The surface this binder covers is mostly helical and densely charged. Basic and acidic side chains sit close together, a tyrosine and an alanine give it some greasy relief, and nearby loops and a strand add a glycine, an isoleucine, a proline and another acid. It belongs to muconolactone Delta-isomerase from Actinomycetes, an enzyme that helps bacteria break down aromatic compounds.

Target: MLFAVKMDVHIPNDLDPDVRADTIAREKAYSQELQRKGIWPHIWRCVGQYSNLSVFDVRDNDELHDILWGLPLFPYMEIEVTPLALHPSDIAATSEAA

The binder is an antibody Fv with a heavy chain (HC) and a light chain (LC), each numbered straight along its own sequence.

Starting design, the first incumbent: VH: QVQLQQSGAELVRPGTSVKISCKASGYSRTVPFMGWVKQRPGHGLEWIGDIVTGQGRTNYNEKFKGKATLTADTSSSTAYMQLSSLTSEDSAVYFCATGPYGLEYWGQGTTLTVSS VL: DIQMTQSSSSFSVSLGDRTTITCKASEDIDDNLAWFQQKPGNAPRLLISGASNLQTGVPSRFSGSGSGKDYTLSITSLQTEDVATYYCQQTYTTTETFGGGTKLEIK

Here is the predicted structure of the unmutated complex.
């Protein structure tokens, strides 16, 4: 199942610099593992914002929920989830079906 | 935390097949992938492959293509590894492992002995 | 596939000493490196992910460093419980690989 996920990140200015650096490093490791597994196929920087627009390919809502709750930066995120379906105008989907 | 429980030790003859199970339990019974690792007595760790449990996508070490087959049953939170055409070279301890930061949670290991 | 080389298969150290274990990748792996500790009869234990991210419950005397192809696990103030075999693993590609292991012994 495909989900579009927008994550807006707001790290407090008074967070301990070592804690901040460690949390960001753990976030990178967490996301890159799931990207390599194909569970998180797309992640894009939203231009001019400390936010991303991502696509997840997961089994169900519970799997996506567990992944998002497990993000090291989760306490500092505002998250918006949009379920996705295949679009009949998508050239890539038409090519695979052909 | 995730806990991984593997099936018990196996003693089998050459040329047969065996299927090792790995059941996940804990905070969430949903694990996104399961990795498998081989360790022969006195040898290092060898990565066999992994399976993305929701999609069934597999990745194999080239050495284990045709030897190992990875499957998963999401309804029982159980992953399986089948080893075929067994030889004495397949005698080892086999581990399953998973986690958000790679191979963080490990099963207890399953000892396979292939005896002629 | 990316080969991972641990140049020392074993060596002996004294209690309380600082020691280092090295791991070299055949290609740049962009800090996608894990370190494991394994004691006889046990499953491996993840110590470090992402080259330098110390896992929960791992003593602070363990640290990881390096970049590109060359990575190091450091143990300061060596304790008796640190006697184990240590493995590196690259996680950069979908076909992950382990190093050959380095056995640490106490003099």
């Amino acid at each position: 199942m495909l989900f579009a996920v927008k994550m807006d990140v707001h790290i407090p200015n008074d967070l301990d610099p070592d804690v901040r650096a460690d949390t960001i490093a753990r976030e990178k490791a967490y996301s890159q593992e799931l990207q390599r597994k194909g569970i998180w196929p797309h992640i894009w920087r939203c231009v001019g914002q400390y936010s991303n627009l991502s696509v997840f390919d997961v089994r169900d809502n519970d799997e996506l929920h567990d992944i998002l709750w497990g993000l090291p930066l989760f306490p500092y995120m505002e998250i918006e989830v949009t379920p996705l379906a295949l679009h009949p105008s998508d050239i890539a989907a038409t090519s695979e079906a052909a | 935390q995730v806990q991984l429980q593997q099936s018990g030790a196996e003693l089998v003859r050459p040329g047969t097949s065996v299927k090792i199970s790995c059941k996940a339990s804990g905070y969430s019974r949903t694990v996104p992938f399961m990795g498998w690792v081989k360790q022969r007595p006195g040898h290092g760790l060898e990565w066999i492959g992994d399976i993305v449990t929701g999609q069934g996508r597999t990745n194999y070490n080239e050495k284990f293509k045709g030897k190992a087959t990875l499957t998963a049953d999401t309804s029982s939170s159980t992953a399986y590894m089948q080893l075929s055409s067994l030889t004495s070279e397949d005698s080892a301890v086999y581990f399953c492992a998973t986690g958000p930061y790679g191979l963080e949670y490990w099963g207890q290991g399953t000892t396979l002995t292939v005896s002629s | 596939d990316i080969q991972m080389t641990q140049s020392s298969s074993s060596f002996s150290v004294s209690l309380g000493d600082r020691t280092t274990i090295t791991c070299k990748a055949s290609e740049d792996i962009d800090d996608n490196l894990a370190w494991f500790q394994q004691k006889p009869g046990n499953a491996p234990r993840l110590l470090i992910s992402g080259a330098s991210n110390l896992q929960t419950g791992v003593p602070s005397r363990f640290s990881g460093s390096g970049s590109g192809k060359d990575y190091t696990l450091s143990i300061t103030s060596l304790q008796t419980e640190d006697v184990a075999t240590y493995y590196c693993q690259q996680t950069y590609t979908t076909t992950e690989t382990f190093g050959g292991g380095t056995k640490l012994e106490i003099k």

Computed models, not binding experiments, supply every structure and every verdict below. Each round tests one or more substitutions on the incumbent, which changes only when a variant is predicted to be better.

Round 1: HC 29, 31 and 55

Q: What does HC R29L + V31P + Q55N do, with two changes in CDR-H1 and one in CDR-H2?

A: The predicted effect is neutral, and the incumbent stays. HC Q55 hydrogen-bonds to target D57, side chain and backbone; N55 only grazes that residue, perhaps because asparagine is shorter. HC R29 has no lasting contact and L29 merely brushes target D66, while position 31 touches nothing steadily in either form. Losing the D57 bonds seems to cost little here.

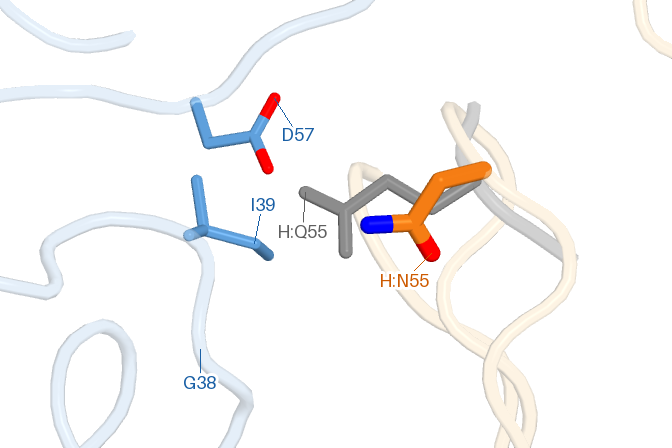
Close-up of HC Q55N near target G38, I39 and D57, with the old side chain gray, the new one orange and the target's residues blue. In every panel, a dashed line is a polar contact in that particular model; the discussion ignores those that don't recur across predictions.

Round 2: HC 50, 100 and 101

Q: What follows from HC D50K + P100L + Y101F, one change in CDR-H2 and two in CDR-H3?

A: The modelled interface deteriorates sharply, so the incumbent stays. HC D50 forms a salt bridge with target K37, P100 rests against Y30, and Y101 lies against R26 and Y30. The variant's pose is too uncertain for its new contacts to be read. A likely contributor is D50K, which would set lysine against lysine, but the three changes are not separated.

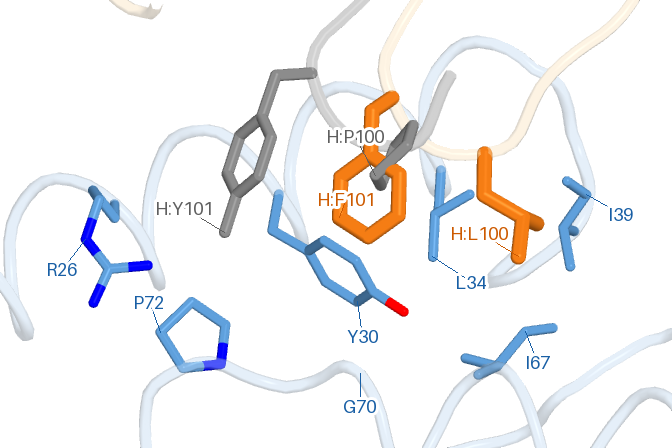
Close-up of HC Y101F and P100L near target R26, Y30 and P72.

Round 3: HC 30, 32 and 52

Q: How does HC T30A + P32V + V52I fare, with two changes in CDR-H1 and one in CDR-H2?

A: There is no real change in the prediction, and the incumbent is kept. HC T30 sits against target E63, a contact A30 gives up, and framework T74 loses its packing on R59. In exchange, V32 settles on I39, where P32 made only glancing contact. I52 keeps V52's place against K37 and I39. Gains and losses may simply offset each other.

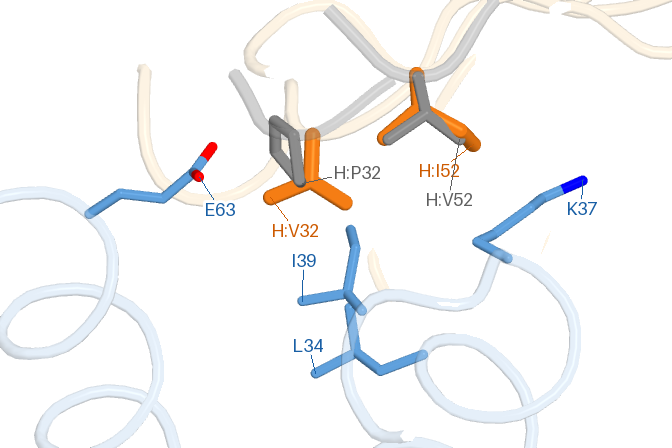
Close-up of HC P32V and V52I near target L34, K37, I39 and E63.

Round 4: LC 93

Q: What does the single substitution LC T93Y, in CDR-L3, achieve?

A: Its predicted effect is neutral; the incumbent remains. Both T93 and Y93 only skim target R36, although neighbouring LC T94 now packs against that arginine. The side chain at 93 probably reaches too little of the target for its added size to matter.

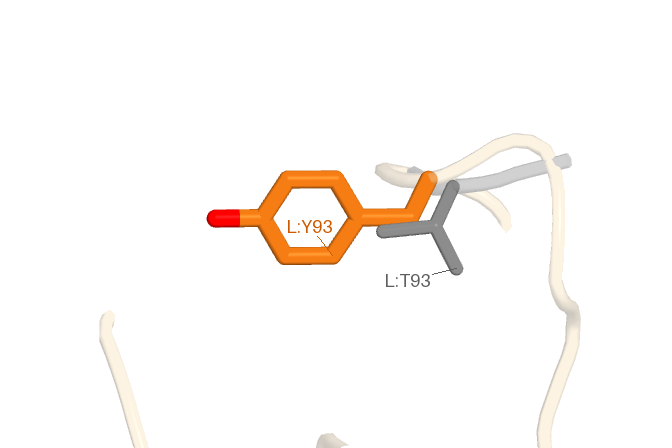
Close-up of LC T93Y, with no target residue near enough to be drawn.

Round 5: HC 52 with LC 92 and 93

Q: What happens with HC V52Y + LC Y92W + LC T93Q, which touches CDR-H2 and CDR-L3?

A: The modelled interface becomes far worse, and the incumbent stays. HC V52 packs on target K37 and I39, whereas LC Y92 and T93 only graze R36. No trustworthy pose shows where the new side chains go. Tyrosine is much bulkier than valine and may not fit at 52, where isoleucine was tolerated, but the light-chain changes could also contribute.

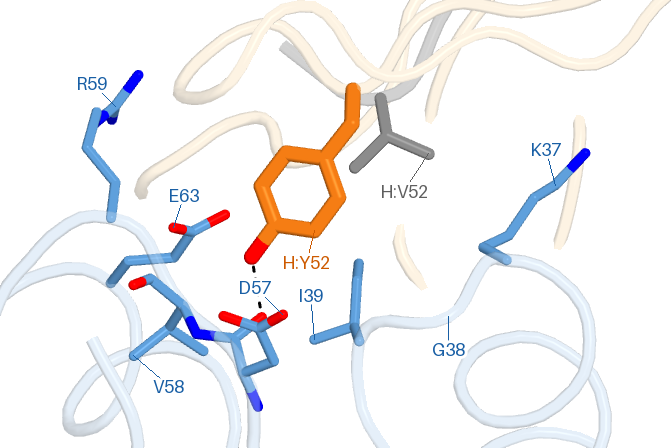
Close-up of HC V52Y near target K37, I39, D57 and R59.

Round 6: LC 91

Q: What does LC T91K, alone in CDR-L3, change?

A: The predicted effect is clearly positive, and this variant becomes the incumbent. LC T91 offers target R36 only a hydrogen bond from its backbone. K91 keeps that bond, packs on R36 and adds a salt bridge with E33. The new charge pairing plausibly outweighs having lysine near the like-charged R36. Elsewhere, HC R57 gains a salt bridge with D57 and HC T74 a hydrogen bond to R59.

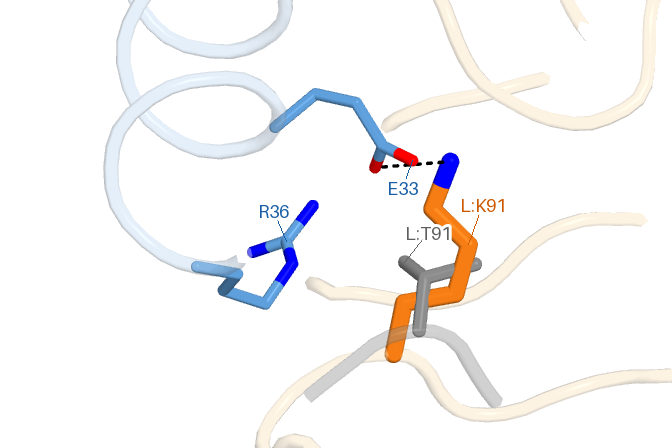
Close-up of LC T91K between target E33 and R36.

Round 7: HC 55

Q: On the new incumbent, what does HC Q55R do by itself in CDR-H2?

A: The prediction barely moves, so the incumbent stays. HC Q55 hydrogen-bonds to target D57 and to the backbone of V58; R55 replaces these with packing and a salt bridge on D57. LC L54 gains a backbone hydrogen bond to R26, while HC T74 loses its bond to R59. The opposite charge suits D57, but probably only makes up for what is lost.

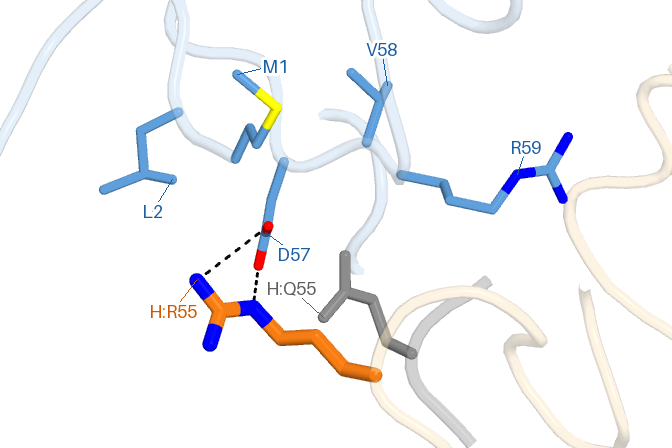
Close-up of HC Q55R near target D57, V58 and R59.

Round 8: HC 57 and 101 with LC 92

Q: How does HC R57H + HC Y101E + LC Y92R perform, across CDR-H2, CDR-H3 and CDR-L3?

A: The modelled interface deteriorates plainly, and the incumbent is retained. HC R57 bonds to the backbones of target K37 and G38, packs on G38 and pairs with D57; H57 holds none of this steadily. E101 stays against R26 and Y30 and gains a salt bridge with R26, but loses Y101's contact with P72. LC position 92 only skims R36 either way. Losing arginine's contacts at 57 may outweigh the new salt bridge, though the changes came together.

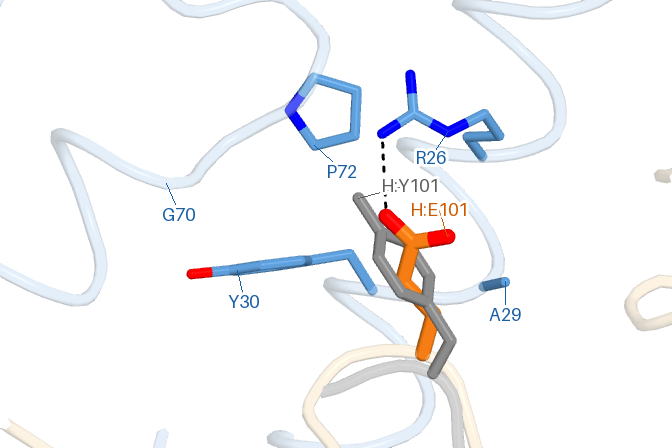
Close-up of HC Y101E near target R26, Y30 and P72.

Round 9: HC 101 and 102 with LC 92

Q: What is the result of HC Y101F + HC G102Y + LC Y92T, in the two third CDR loops?

A: The prediction is strongly negative; the incumbent stays. HC Y101 packs on target R26, Y30 and P72, G102 lightly touches E33, and LC Y92 grazes R36. The new pose is not reliable enough to show what replaces them. Putting a large tyrosine where glycine sat may crowd the loop, but no single change can be blamed.

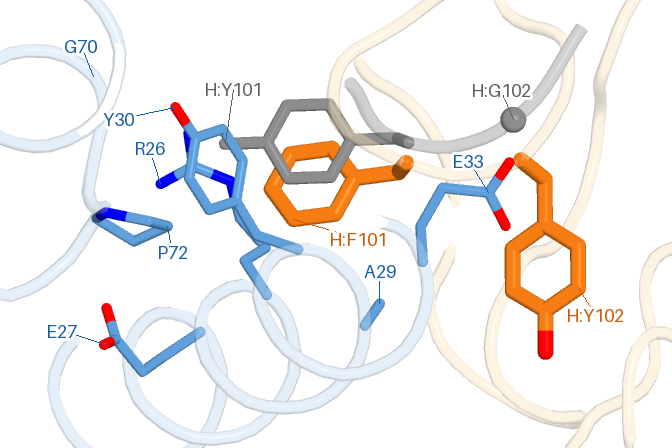
Close-up of HC Y101F and G102Y near target R26, Y30, E33 and P72.

Round 10: HC 28, 33 and 55

Q: What does HC S28G + F33W + Q55R do, with two changes in CDR-H1 and one in CDR-H2?

A: The modelled interface clearly improves, and all three substitutions carry forward. G28 gives up S28's hydrogen bond to target D66. W33 packs on E33 and K37, just as F33 did. R55 again forms a salt bridge with D57, while R57 loses its own. Since Q55R alone was neutral, the gain probably needs S28G, F33W or the combination; tryptophan's larger aromatic surface is one plausible source.

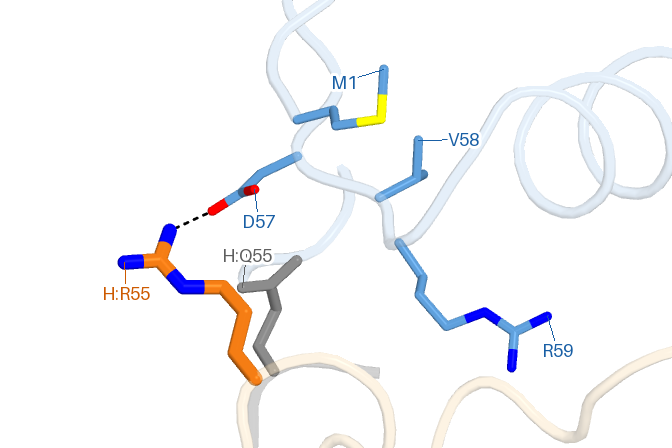
Close-up of HC Q55R near target D57, V58 and R59.

Round 11: HC 33

Q: What if only HC W33F is made, returning this CDR-H1 position to phenylalanine?

A: The predicted effect is strongly negative, so the incumbent keeps W33. This isolates the tryptophan's value in the current design. Yet W33 and F33 both pack on target E33 and K37, so the listed contacts do not explain the size of the drop. Phenylalanine's smaller aromatic surface may be part of it.

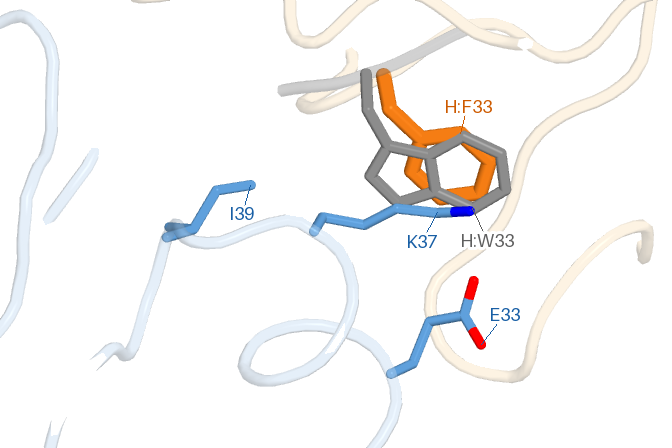
Close-up of HC W33F near target E33, K37 and I39.

Round 12: HC 29 and 102 with LC 91

Q: How does HC R29H + HC G102H + LC K91D do, in CDR-H1, CDR-H3 and CDR-L3?

A: It is predicted to be far worse, and the incumbent stays. In the incumbent, HC R29 makes a salt bridge with target D62; H29 packs on D66 instead. H102 gains a hydrogen bond to E33. LC D91 pairs with R36 but now faces E33 with like charge, where K91 had a salt bridge. HC T30 gains a bond to R59, and Y101 loses A29. Disrupted charge pairing is a reasonable suspect, with the shares unknown.

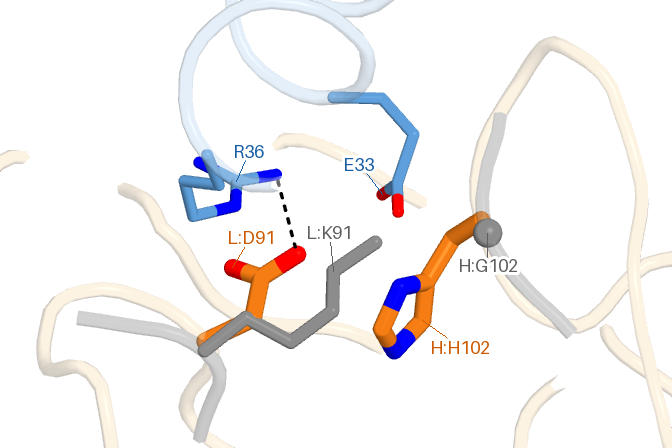
Close-up of LC K91D and HC G102H near target E33 and R36.

Round 13: HC 30, 33 and 50

Q: What comes of HC T30Y + W33E + D50Q, two changes in CDR-H1 and one in CDR-H2?

A: The modelled interface collapses in the prediction, and the incumbent holds. HC T30 packs on target R59, W33 on E33 and K37, and D50 forms a salt bridge with K37. The variant's own contacts cannot be read with confidence. W33E would bring a negative charge towards E33, and D50Q removes the one that pairs with K37; either could hurt.

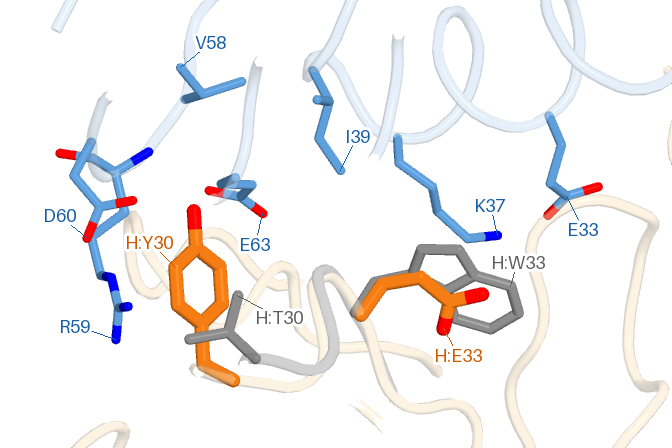
Close-up of HC T30Y and W33E near target E33, K37, R59 and E63, with the variant laid onto the earlier design's pose.

Round 14: HC 29, 99 and 102

Q: What does HC R29F + G99R + G102E do, in CDR-H1 and CDR-H3?

A: The prediction falls steeply; the incumbent remains. F29 loses R29's salt bridge with target D62. E102 gains packing on R26 and Y30 and a salt bridge with R26, while position 99 still only brushes E33. Around them, HC Y101 trades R26 for D66 and I67, P100 leaves Y30, R57 drops its bond to the backbone of K37, and LC D30 pairs with K28. The new charge pairs apparently do not repay the contacts lost.

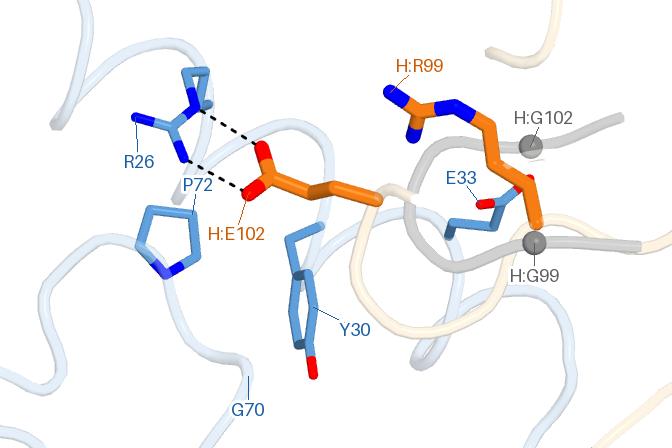
Close-up of HC G102E and G99R near target R26, Y30 and E33, with the old binder laid onto the new pose.

Round 15: HC 57, 99 and 101

Q: How does HC R57K + G99P + Y101R fare, in CDR-H2 and CDR-H3?

A: It is predicted to be far worse, leaving the incumbent in place. K57 only grazes target K37, without R57's bonds to the backbones of K37 and G38. R101 barely meets Y30, where Y101 packed on R26, A29 and Y30; P99 touches E33 as faintly as G99 did. HC W33 gains L34 and LC Y92 a backbone bond to R36, but LC K91 no longer packs on R36. Losing the aromatic ring at 101 is a plausible part of the cost.

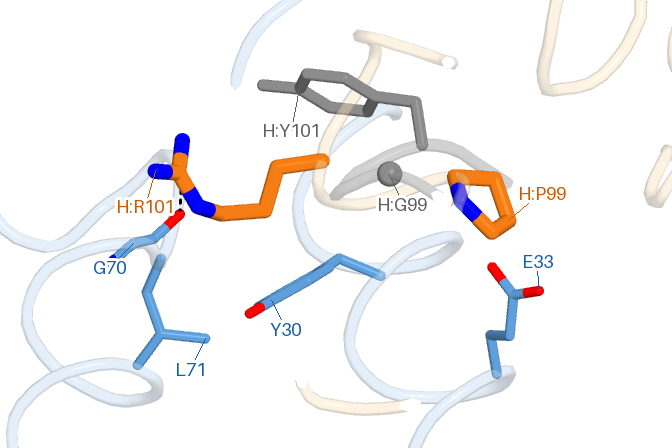
Close-up of HC Y101R and G99P near target Y30 and E33, with the old binder laid onto the new pose.

The overall best

The round 10 design is still the incumbent at the end. It carries LC T91K + HC S28G + F33W + Q55R and is predicted to be far better than the start, with moderate confidence in its modelled interface.

Final design: VH: QVQLQQSGAELVRPGTSVKISCKASGYGRTVPWMGWVKQRPGHGLEWIGDIVTGRGRTNYNEKFKGKATLTADTSSSTAYMQLSSLTSEDSAVYFCATGPYGLEYWGQGTTLTVSS VL: DIQMTQSSSSFSVSLGDRTTITCKASEDIDDNLAWFQQKPGNAPRLLISGASNLQTGVPSRFSGSGSGKDYTLSITSLQTEDVATYYCQQKYTTTETFGGGTKLEIK

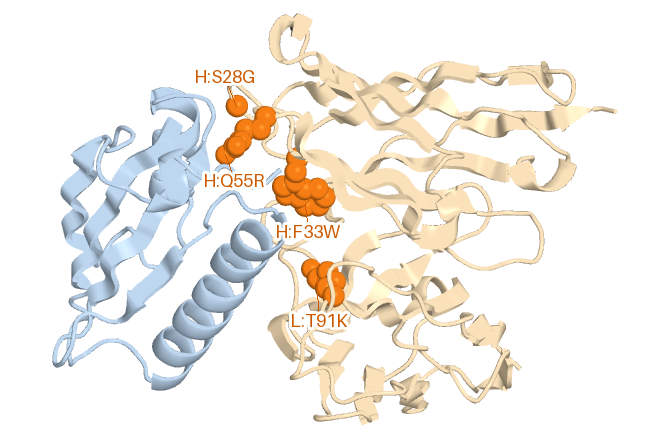
The whole final complex, target pale blue and binder pale orange, with the side chains that differ from the start shown as orange spheres.

What this target wants from a binder

Q: Which positions carry the interface, and what does each need?

A: The predictions favor matching charge to charge. The clearest lesson is at LC 91, where lysine alone helps by reaching target E33; aspartate there came with a worse result, though in company. HC 33 favors tryptophan over phenylalanine in the final design, for reasons the contacts leave partly open. HC 55 accepts arginine opposite D57, but that change alone is neutral.

Other advice is more tentative, because the substitutions came in groups. Keep an acid at HC 50 for K37, arginine at HC 57 for the backbones of K37 and G38, and tyrosine at HC 101 against R26 and Y30. Keep arginine at HC 29 now that it pairs with D62; leucine was harmless earlier, when that contact was absent. At HC 52, a modest aliphatic side chain looks safer than tyrosine.

Q: What should be avoided?

A: Be wary of placing like charges together without a compensating partner, and of replacing the glycines at HC 99 and 102, since every variant that did so was predicted to be far worse. Nor should one new salt bridge be trusted to rescue a design that gives up established contacts elsewhere.